Tuning a nanobody against LsrG

The starting design is a 126-residue nanobody set against LsrG, an autoinducer 2-degrading protein from Alphaproteobacteria. All three of its binding loops reach the target, mostly along a helical stretch and a nearby strand. Every structure and binding effect described here is computed, not measured.

Target sequence: MFVVTVEVVLKEDVIEELRSAFLAMDKASAEEAGCIKYVSSADVHDPRIIRIYEEWESMDALTLHFKTPHMTEFQKVFASVEASSMQAKVYEISRELPFPN

Starting nanobody: QVQLVESGGGLVQAGDSLRLSCAASGRTGIFNAMGWFRQALGKEREFVAVINSVIGTIYYTDSVKGRFTISRDNAKNTVYLQMNSLKPEDTAVYYCARHGLIVTEPVFYEEEADYWGQGTQVTVSS

This is the structural model for those sequences.
Amino acid sequence: MFVVTVEVVLKEDVIEELRSAFLAMDKASAEEAGCIKYVSSADVHDPRIIRIYEEWESMDALTLHFKTPHMTEFQKVFASVEASSMQAKVYEISRELPFPN
Amino acid sequence: QVQLVESGGGLVQAGDSLRLSCAASGRTGIFNAMGWFRQALGKEREFVAVINSVIGTIYYTDSVKGRFTISRDNAKNTVYLQMNSLKPEDTAVYYCARHGLIVTEPVFYEEEADYWGQGTQVTVSS
Repeated sequence: MFVVTVEVVLKEDVIEELRSAFLAMDKASAEEAGCIKYVSSADVHDPRIIRIYEEWESMDALTLHFKTPHMTEFQKVFASVEASSMQAKVYEISRELPFPN
Repeated sequence: QVQLVESGGGLVQAGDSLRLSCAASGRTGIFNAMGWFRQALGKEREFVAVINSVIGTIYYTDSVKGRFTISRDNAKNTVYLQMNSLKPEDTAVYYCARHGLIVTEPVFYEEEADYWGQGTQVTVSS
């Protein structure tokens, strides 16, 4: 299982203009084969900070994700949107541990 | 609109290093690929290197692997090409190019570029 974390800090507070694009992307991505979870969130303290949390069954599924039509349409929506920082990380999960107690 | 400005070209000897810079200004967008092409006198323009935004994926043409390193500074909207162990065959005009989408193939096709710089000359003498 693979976890992906994405953090984007937008230069402007434009989250309301982008909300429908995030909703469409999250829904379409969650329906992909091999997608376990796909959730976009705005930071509660700074609406310019957007975080995407993803869980994937395999790296192959994640690779195919970047070739989907909804990924292409999502990228086009953000063609003119500027960010001050962007980070994406992929973690391979060795095991899920029980919650303490 | 996006503008690309290259700098750092020059005349060097074989074995030397150069660092090219490409500063992007305007509305560059979150998702993009930025990269370098080169055109030697009398030849077709060829792909050199590309780096994706967000995920940071990098591809190189085979003839520069191990010698050239592409990197980007998102805060400055600037892409760099560190060129080490330069050869006379590396002599060309180097162009910065930008694609408005992430590239998913291990190459940046010239037709995908939506913006180009004016180019910077790199000359490597033997």

Numbering runs sequentially along each chain, without an antibody scheme. In the binder's CDR1, Ile30 and Phe31 meet the target around Phe78, while Arg27 reaches Ser80. In CDR2, Val54 rests on the target's Met86 and Ile55 on its Phe66. In CDR3, Leu101, Ile102 and Thr104 cover the target's Gln75, Phe66 and Lys67. Every swap is in the binder, and each variant is built on and compared with the best design so far, the incumbent.

How does Gly26→Arg rate, at a CDR1 position that only grazes the target's Glu82? Most likely neutral for binding. The arginine could in principle pair with that glutamate, but it too only grazes it. Meanwhile the binder's Arg27 lets go of the target's Ser80, and Ile30 loses its backbone hydrogen bond to Phe78. The incumbent stays.

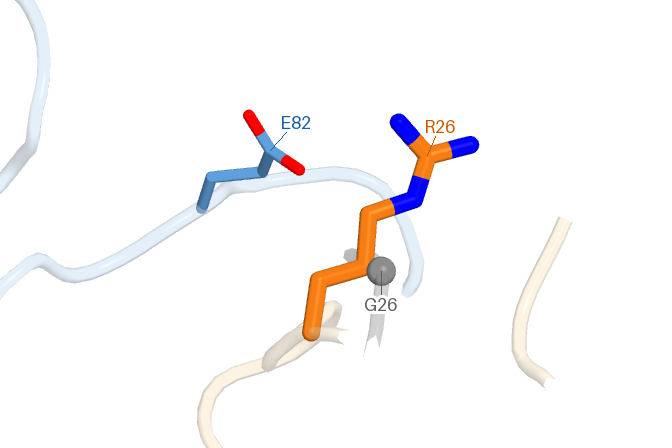
Gly26→Arg near the target's Glu82, with the old binder laid onto the new pose, the old residue in gray, the new in orange and the target in blue. Here and below, any dashes link polar atoms that lie close in one sampled model; the discussion ignores those that don't recur across predictions.

Ile30 sits against the target's Val8, Phe78, Val81 and Met86, and its backbone hydrogen-bonds to those of Phe78 and Val81. Does the binder attach better after Ile30→Trp? No, it is predicted to attach less well. Tryptophan reaches the target's Phe74 but loses Val81 and the backbone bonds. The large ring probably keeps the loop from settling close, and the swap is dropped.

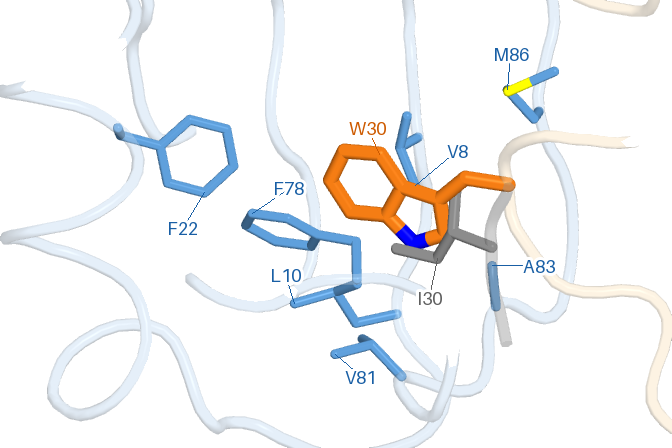
Ile30→Trp among the target's Val8, Phe78, Val81 and Met86.

What is the expected outcome of Ser53→Tyr with Leu101→Tyr? The CDR2 serine brushes the target's Met86, and the CDR3 leucine leans on its Gln75. Binding is probably much diminished, and the variant is set aside. It cannot be placed reliably on the target, so there are no new contacts to read. Either aromatic ring might crowd the interface.

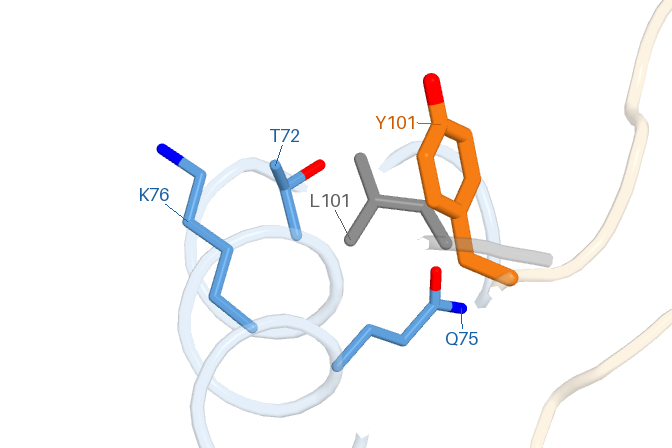
Leu101→Tyr beside the target's Thr72, Gln75 and Lys76.

Would Arg98→Leu with Leu101→Ser destabilise the complex? In CDR3, Arg98 lies just within reach of the target's Ala79, and Leu101 covers Gln75. Yes, the complex is predicted to be less stable, and its arrangement becomes uncertain. Serine offers little of leucine's nonpolar surface, but losing an arginine at the loop's base could matter as well. Neither swap is kept.

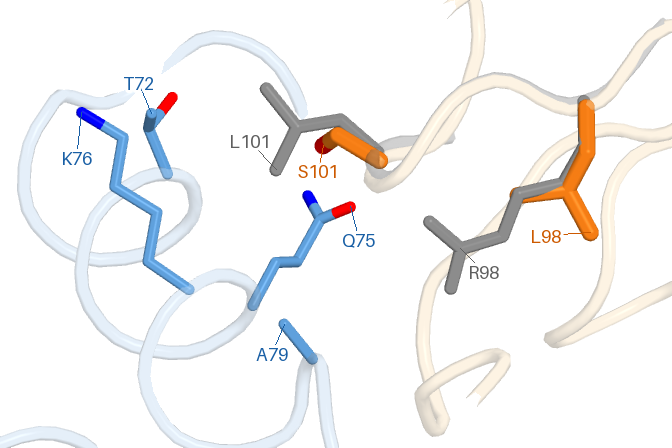
Arg98→Leu and Leu101→Ser, laid onto the incumbent's pose, with the target's Thr72, Gln75, Lys76 and Ala79.

Suppose Glu105→Ile goes into CDR3, where the glutamate has only a glancing contact with the target's Lys67. Is that an upgrade? No, it is a predicted downgrade, with no dependable placement on the target. The glutamate may supply a useful charge or support the loop, though so faint a contact cannot settle the matter. Glu105 stays.

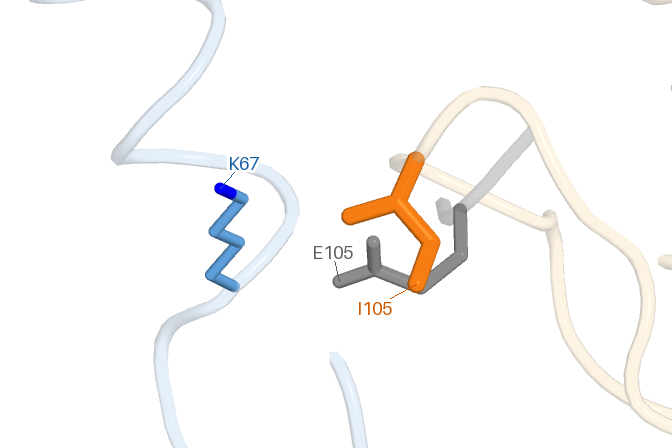
Glu105→Ile near the target's Lys67.

What do Arg27→Tyr and Ile30→Leu do to binding, given that the arginine hydrogen-bonds to the target's Ser80 backbone and the isoleucine sits in the patch around Phe78? They have little predicted effect, although the binder shifts. Tyr27 lies against the target's Glu82 and hydrogen-bonds to the backbone of Val81 and Ala83. Leu30 keeps Phe78 and Met86 but gives up Val8, Val81 and its backbone bonds. Gains and losses seem to cancel, and the incumbent holds.

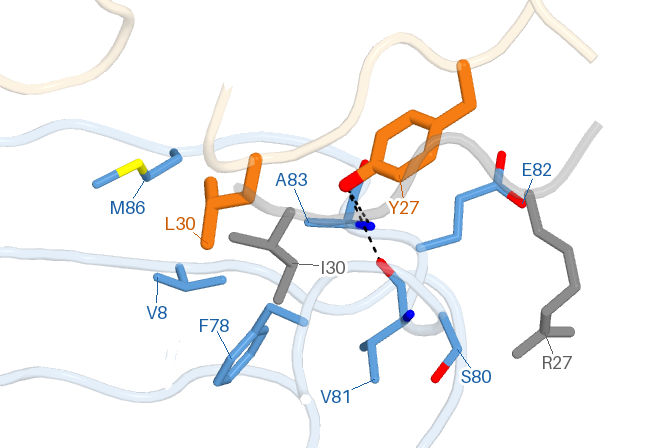
Arg27→Tyr and Ile30→Leu with the target's Val8, Phe78, Ser80, Val81, Glu82, Ala83 and Met86.

How does Val54→Ile with Leu101→Ile rate, when the old residues rest on the target's Met86 and Gln75 respectively? Neutral for binding, most likely. Ile54 keeps Met86 and extends to the target's Ala88, while Ile101 still meets Gln75. Both swaps preserve a branched, nonpolar side chain, which may be why so little changes. The pair is not carried forward.

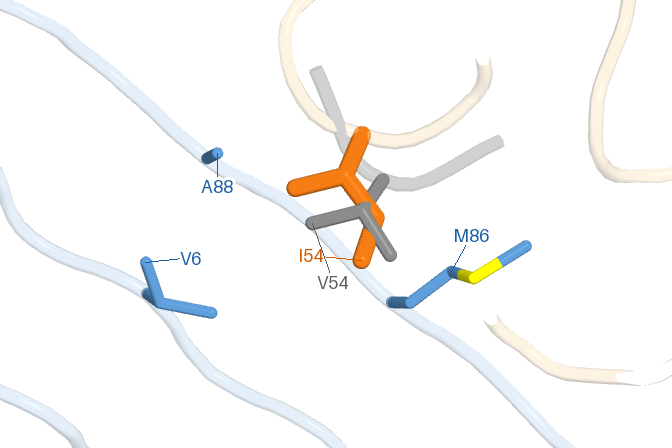
Val54→Ile beside the target's Val6, Met86 and Ala88.

Thr104 touches the target's Phe66 and Lys67. Does Thr104→Gln make the binder attach better? No, the predicted attachment is weaker. Glutamine keeps Lys67 but trades side-chain packing against Phe66 for a hydrogen bond to its backbone. Elsewhere, the binder's Ile30 loses its backbone bonds to the target. A polar amide may be a poor partner for the Phe66 ring, and the swap is discarded.

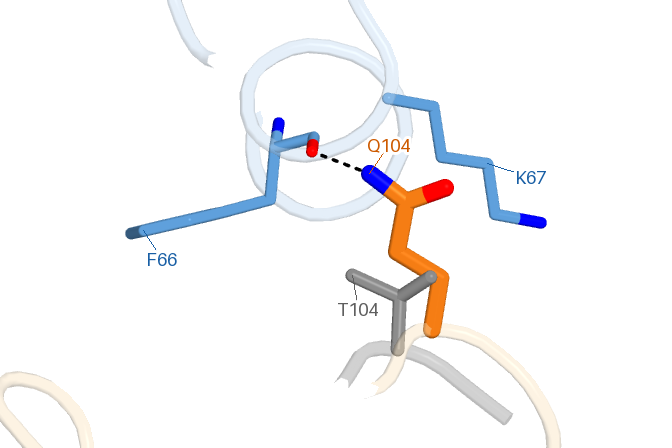
Thr104→Gln with the target's Phe66 and Lys67.

What should we expect from Ser53→Thr with Leu101→Pro, replacing a light touch on the target's Met86 and a firmer one on Gln75? Probably greatly diminished binding, with no trustworthy pose. Proline restricts the backbone and could distort CDR3, though the threonine's extra methyl group cannot be cleared of blame. The incumbent is unchanged.

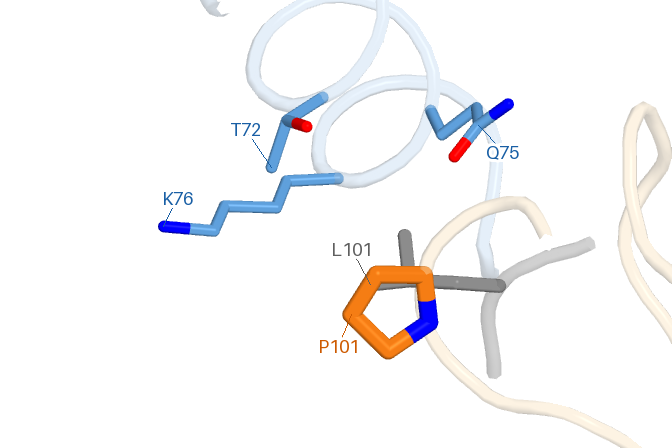
Leu101→Pro beside the target's Thr72, Gln75 and Lys76.

Would Ile30→Val, which trims the side chain touching the target's Val8, Phe78, Val81 and Met86, destabilise the complex? No, the complex is predicted to be more stable, and this variant becomes the incumbent. Valine no longer reaches Val8 or Met86, but it keeps its packing and backbone hydrogen bonds with Phe78 and Val81. Those bonds were lost with tryptophan and in the leucine variant, so a compact side chain that branches close to the backbone may seat this loop best.

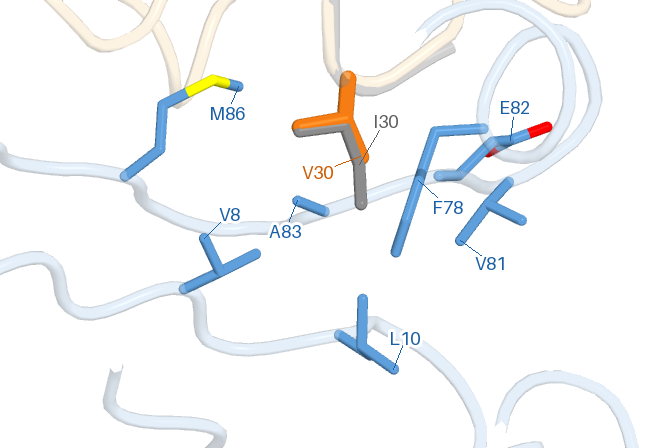
Ile30→Val with the target's Val8, Phe78, Val81 and Met86.

Suppose Ile102→Trp and Thr104→Met go in together. Ile102 touches the target's Phe66 and Gln75 and hydrogen-bonds to Gln75 through its backbone, while Thr104 meets Phe66 and Lys67. Is this an upgrade? Yes, a predicted upgrade, and both swaps join the incumbent. Trp102 preserves the isoleucine's contacts and adds the target's Met71, and Met104 lies against Phe66. The binder's Leu101 also gains Lys76, and Arg27 forms a salt bridge with the target's Glu82. Fuller nonpolar coverage of this helical surface is a plausible reason, but the credit belongs to the pair.

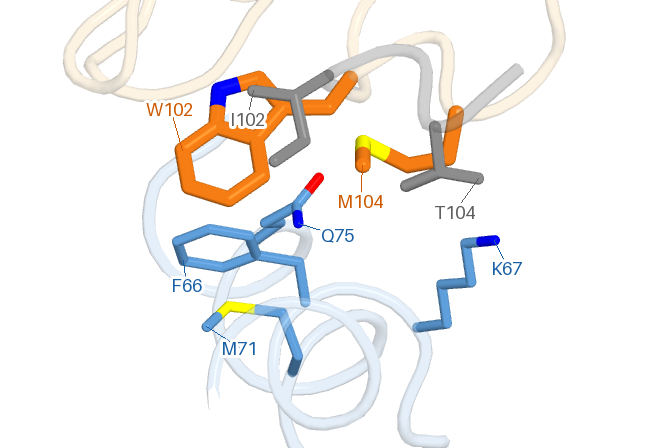
Ile102→Trp and Thr104→Met with the target's Phe66, Lys67, Met71 and Gln75.

Arg27 now hydrogen-bonds to the target's Ser80 backbone and pairs with Glu82. What does Arg27→Phe do to binding? It is predicted to impair it severely, leaving the binder without a clear position. Phenylalanine's side chain can make neither polar interaction, which may matter in this particular design, although the earlier tyrosine variant managed without the arginine. The swap is rejected.

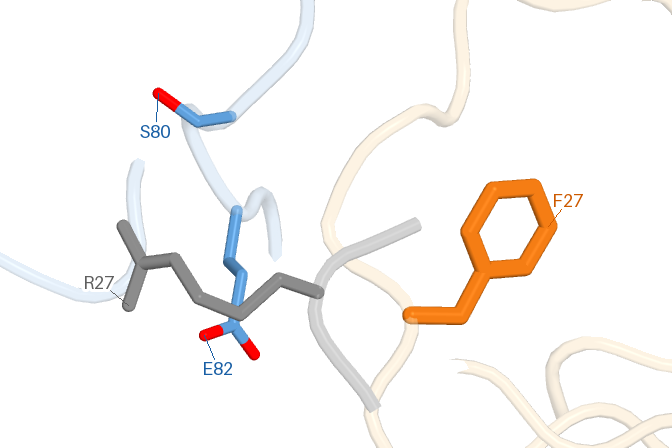
Arg27→Phe, laid onto the incumbent's pose, beside the target's Ser80 and Glu82.

How does Ser53→Asp with Leu101→Gln rate, with the serine skimming the target's Met86 and the leucine spanning Gln75 and Lys76? Most likely very harmful to binding, and no reliable pose emerges. A charge beside methionine could be costly, as could a polar replacement for leucine. Ser53 has only ever changed together with Leu101, so their effects cannot be separated. Both original residues stay.

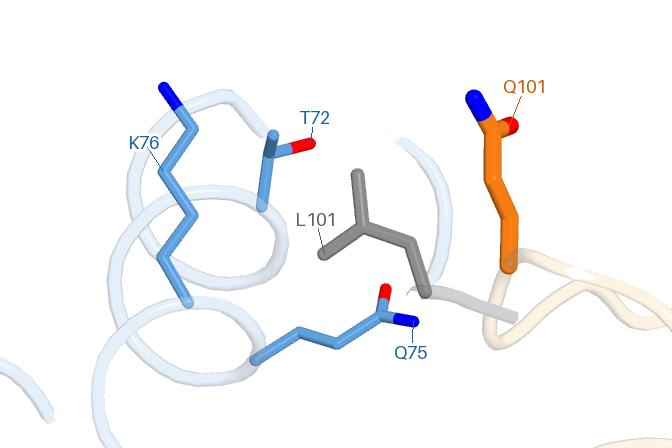
Leu101→Gln beside the target's Thr72, Gln75 and Lys76.

Does the binder attach better after Ala33→Ser with Val54→Ile? The CDR1 alanine has no consistent target contact, and the valine rests on Met86. Yes, it is predicted to attach better, making this the new incumbent. Ser33 stays clear of the target and Ile54 keeps Met86. The visible changes lie elsewhere: the binder's Val30 gains the target's Ala83, Phe31 gains Met86, and Arg27 loosens from Ser80 and Glu82. CDR1 may be settling differently, but neither swap is tested alone, and Ile54 was earlier part of a neutral pair.

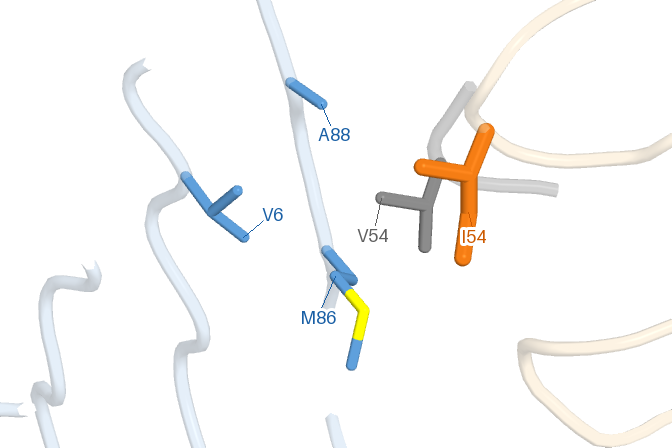
Val54→Ile with the target's Val6, Met86 and Ala88.

What is the expected outcome of Glu105→Ser, now that the glutamate makes no lasting contact with the target? Probably diminished binding, so the glutamate is retained. Serine makes no lasting contact either. The binder's Arg27 regains its bond to Ser80, but Val30 loses the target's Ala83 and Phe31 loses Met86. Since isoleucine also fared worse here, Glu105 may act indirectly, through charge or loop shape.

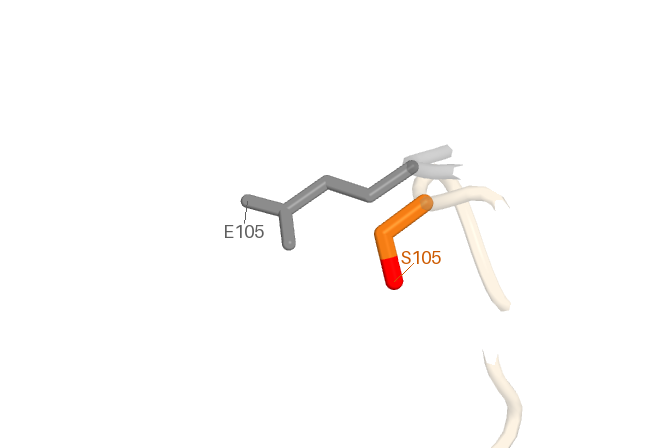
Glu105→Ser, with no target residue close enough to draw.

Would Arg27→Phe with Thr28→Ile destabilise the complex, given that neither CDR1 residue holds steadily to the target in this incumbent? No, its predicted stability stays about the same, and the incumbent stands. Phe27 lies along the target's Ala79, Ser80, Val81 and Glu82, while Ile28 finds no steady partner. The contrast with the earlier phenylalanine swap may arise because the arginine now has less to lose, or Ile28 may compensate.

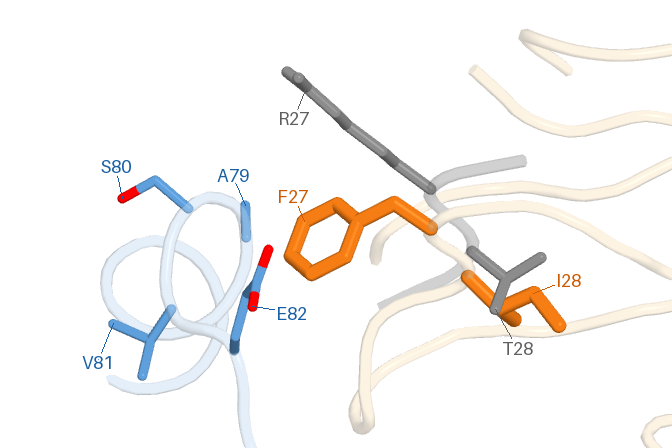
Arg27→Phe and Thr28→Ile with the target's Ala79, Ser80, Val81 and Glu82.

Suppose Gly56→Asn in CDR2 is combined with Glu105→Ser, both at positions with no regular target contact. Would that be an upgrade? No, it is a steep predicted downgrade, with the pose left in doubt, and it is not adopted. Contacts do not explain this. The serine alone cost less, which suggests that asparagine adds to the damage, perhaps by disturbing a turn that suits glycine.

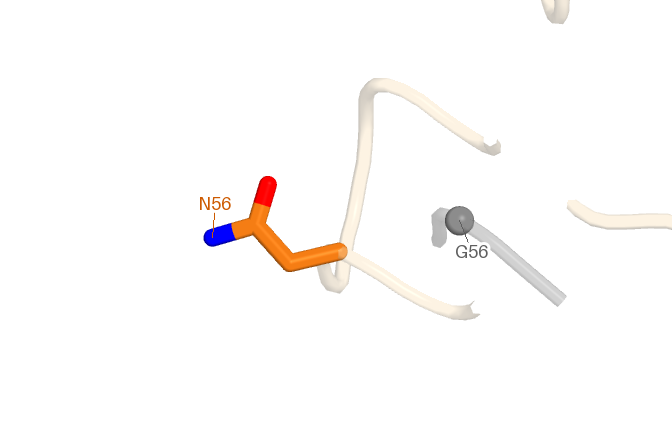
Gly56→Asn, with no target residue near enough to show.

The best design overall carries Ile30→Val, Ala33→Ser, Val54→Ile, Ile102→Trp and Thr104→Met. It is predicted to bind far better than the start, with moderate confidence in the modelled interface.

Final nanobody: QVQLVESGGGLVQAGDSLRLSCAASGRTGVFNSMGWFRQALGKEREFVAVINSIIGTIYYTDSVKGRFTISRDNAKNTVYLQMNSLKPEDTAVYYCARHGLWVMEPVFYEEEADYWGQGTQVTVSS

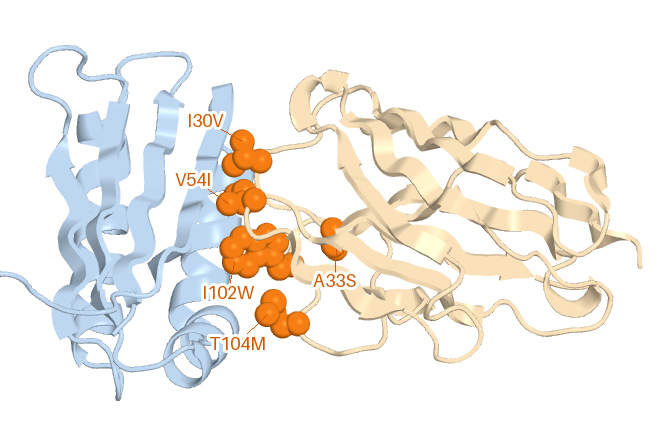
The whole final complex, with the target in pale blue, the binder in pale orange and the side chains that differ from the start as orange spheres.

For this target, the predictions favor nonpolar side chains sized to their sites. In the binder's CDR1, that means a compact valine at 30 against the target's Phe78, Ala83 and Met86, with aromatic Phe31 covering Phe74, Gln75, Phe78 and Met86. In CDR2, branched isoleucines at 54 and 55 meet the target's Met86 and Phe66. CDR3 takes more bulk. Tryptophan at 102 and methionine at 104 together cover the target's Phe66, Lys67, Met71 and Gln75, with a backbone hydrogen bond from 102 to Gln75, while a leucine-like residue at 101 lies over Gln75 and Lys76.

The predictions argue against tryptophan at binder position 30, glutamine at 104 and replacing Glu105. They also favor leaving Ser53, Gly56, Arg98 and Leu101 as they are, although that evidence comes only from combined swaps. Position 27 appears to depend on the rest of the design, and new contacts there bring no clear predicted gain.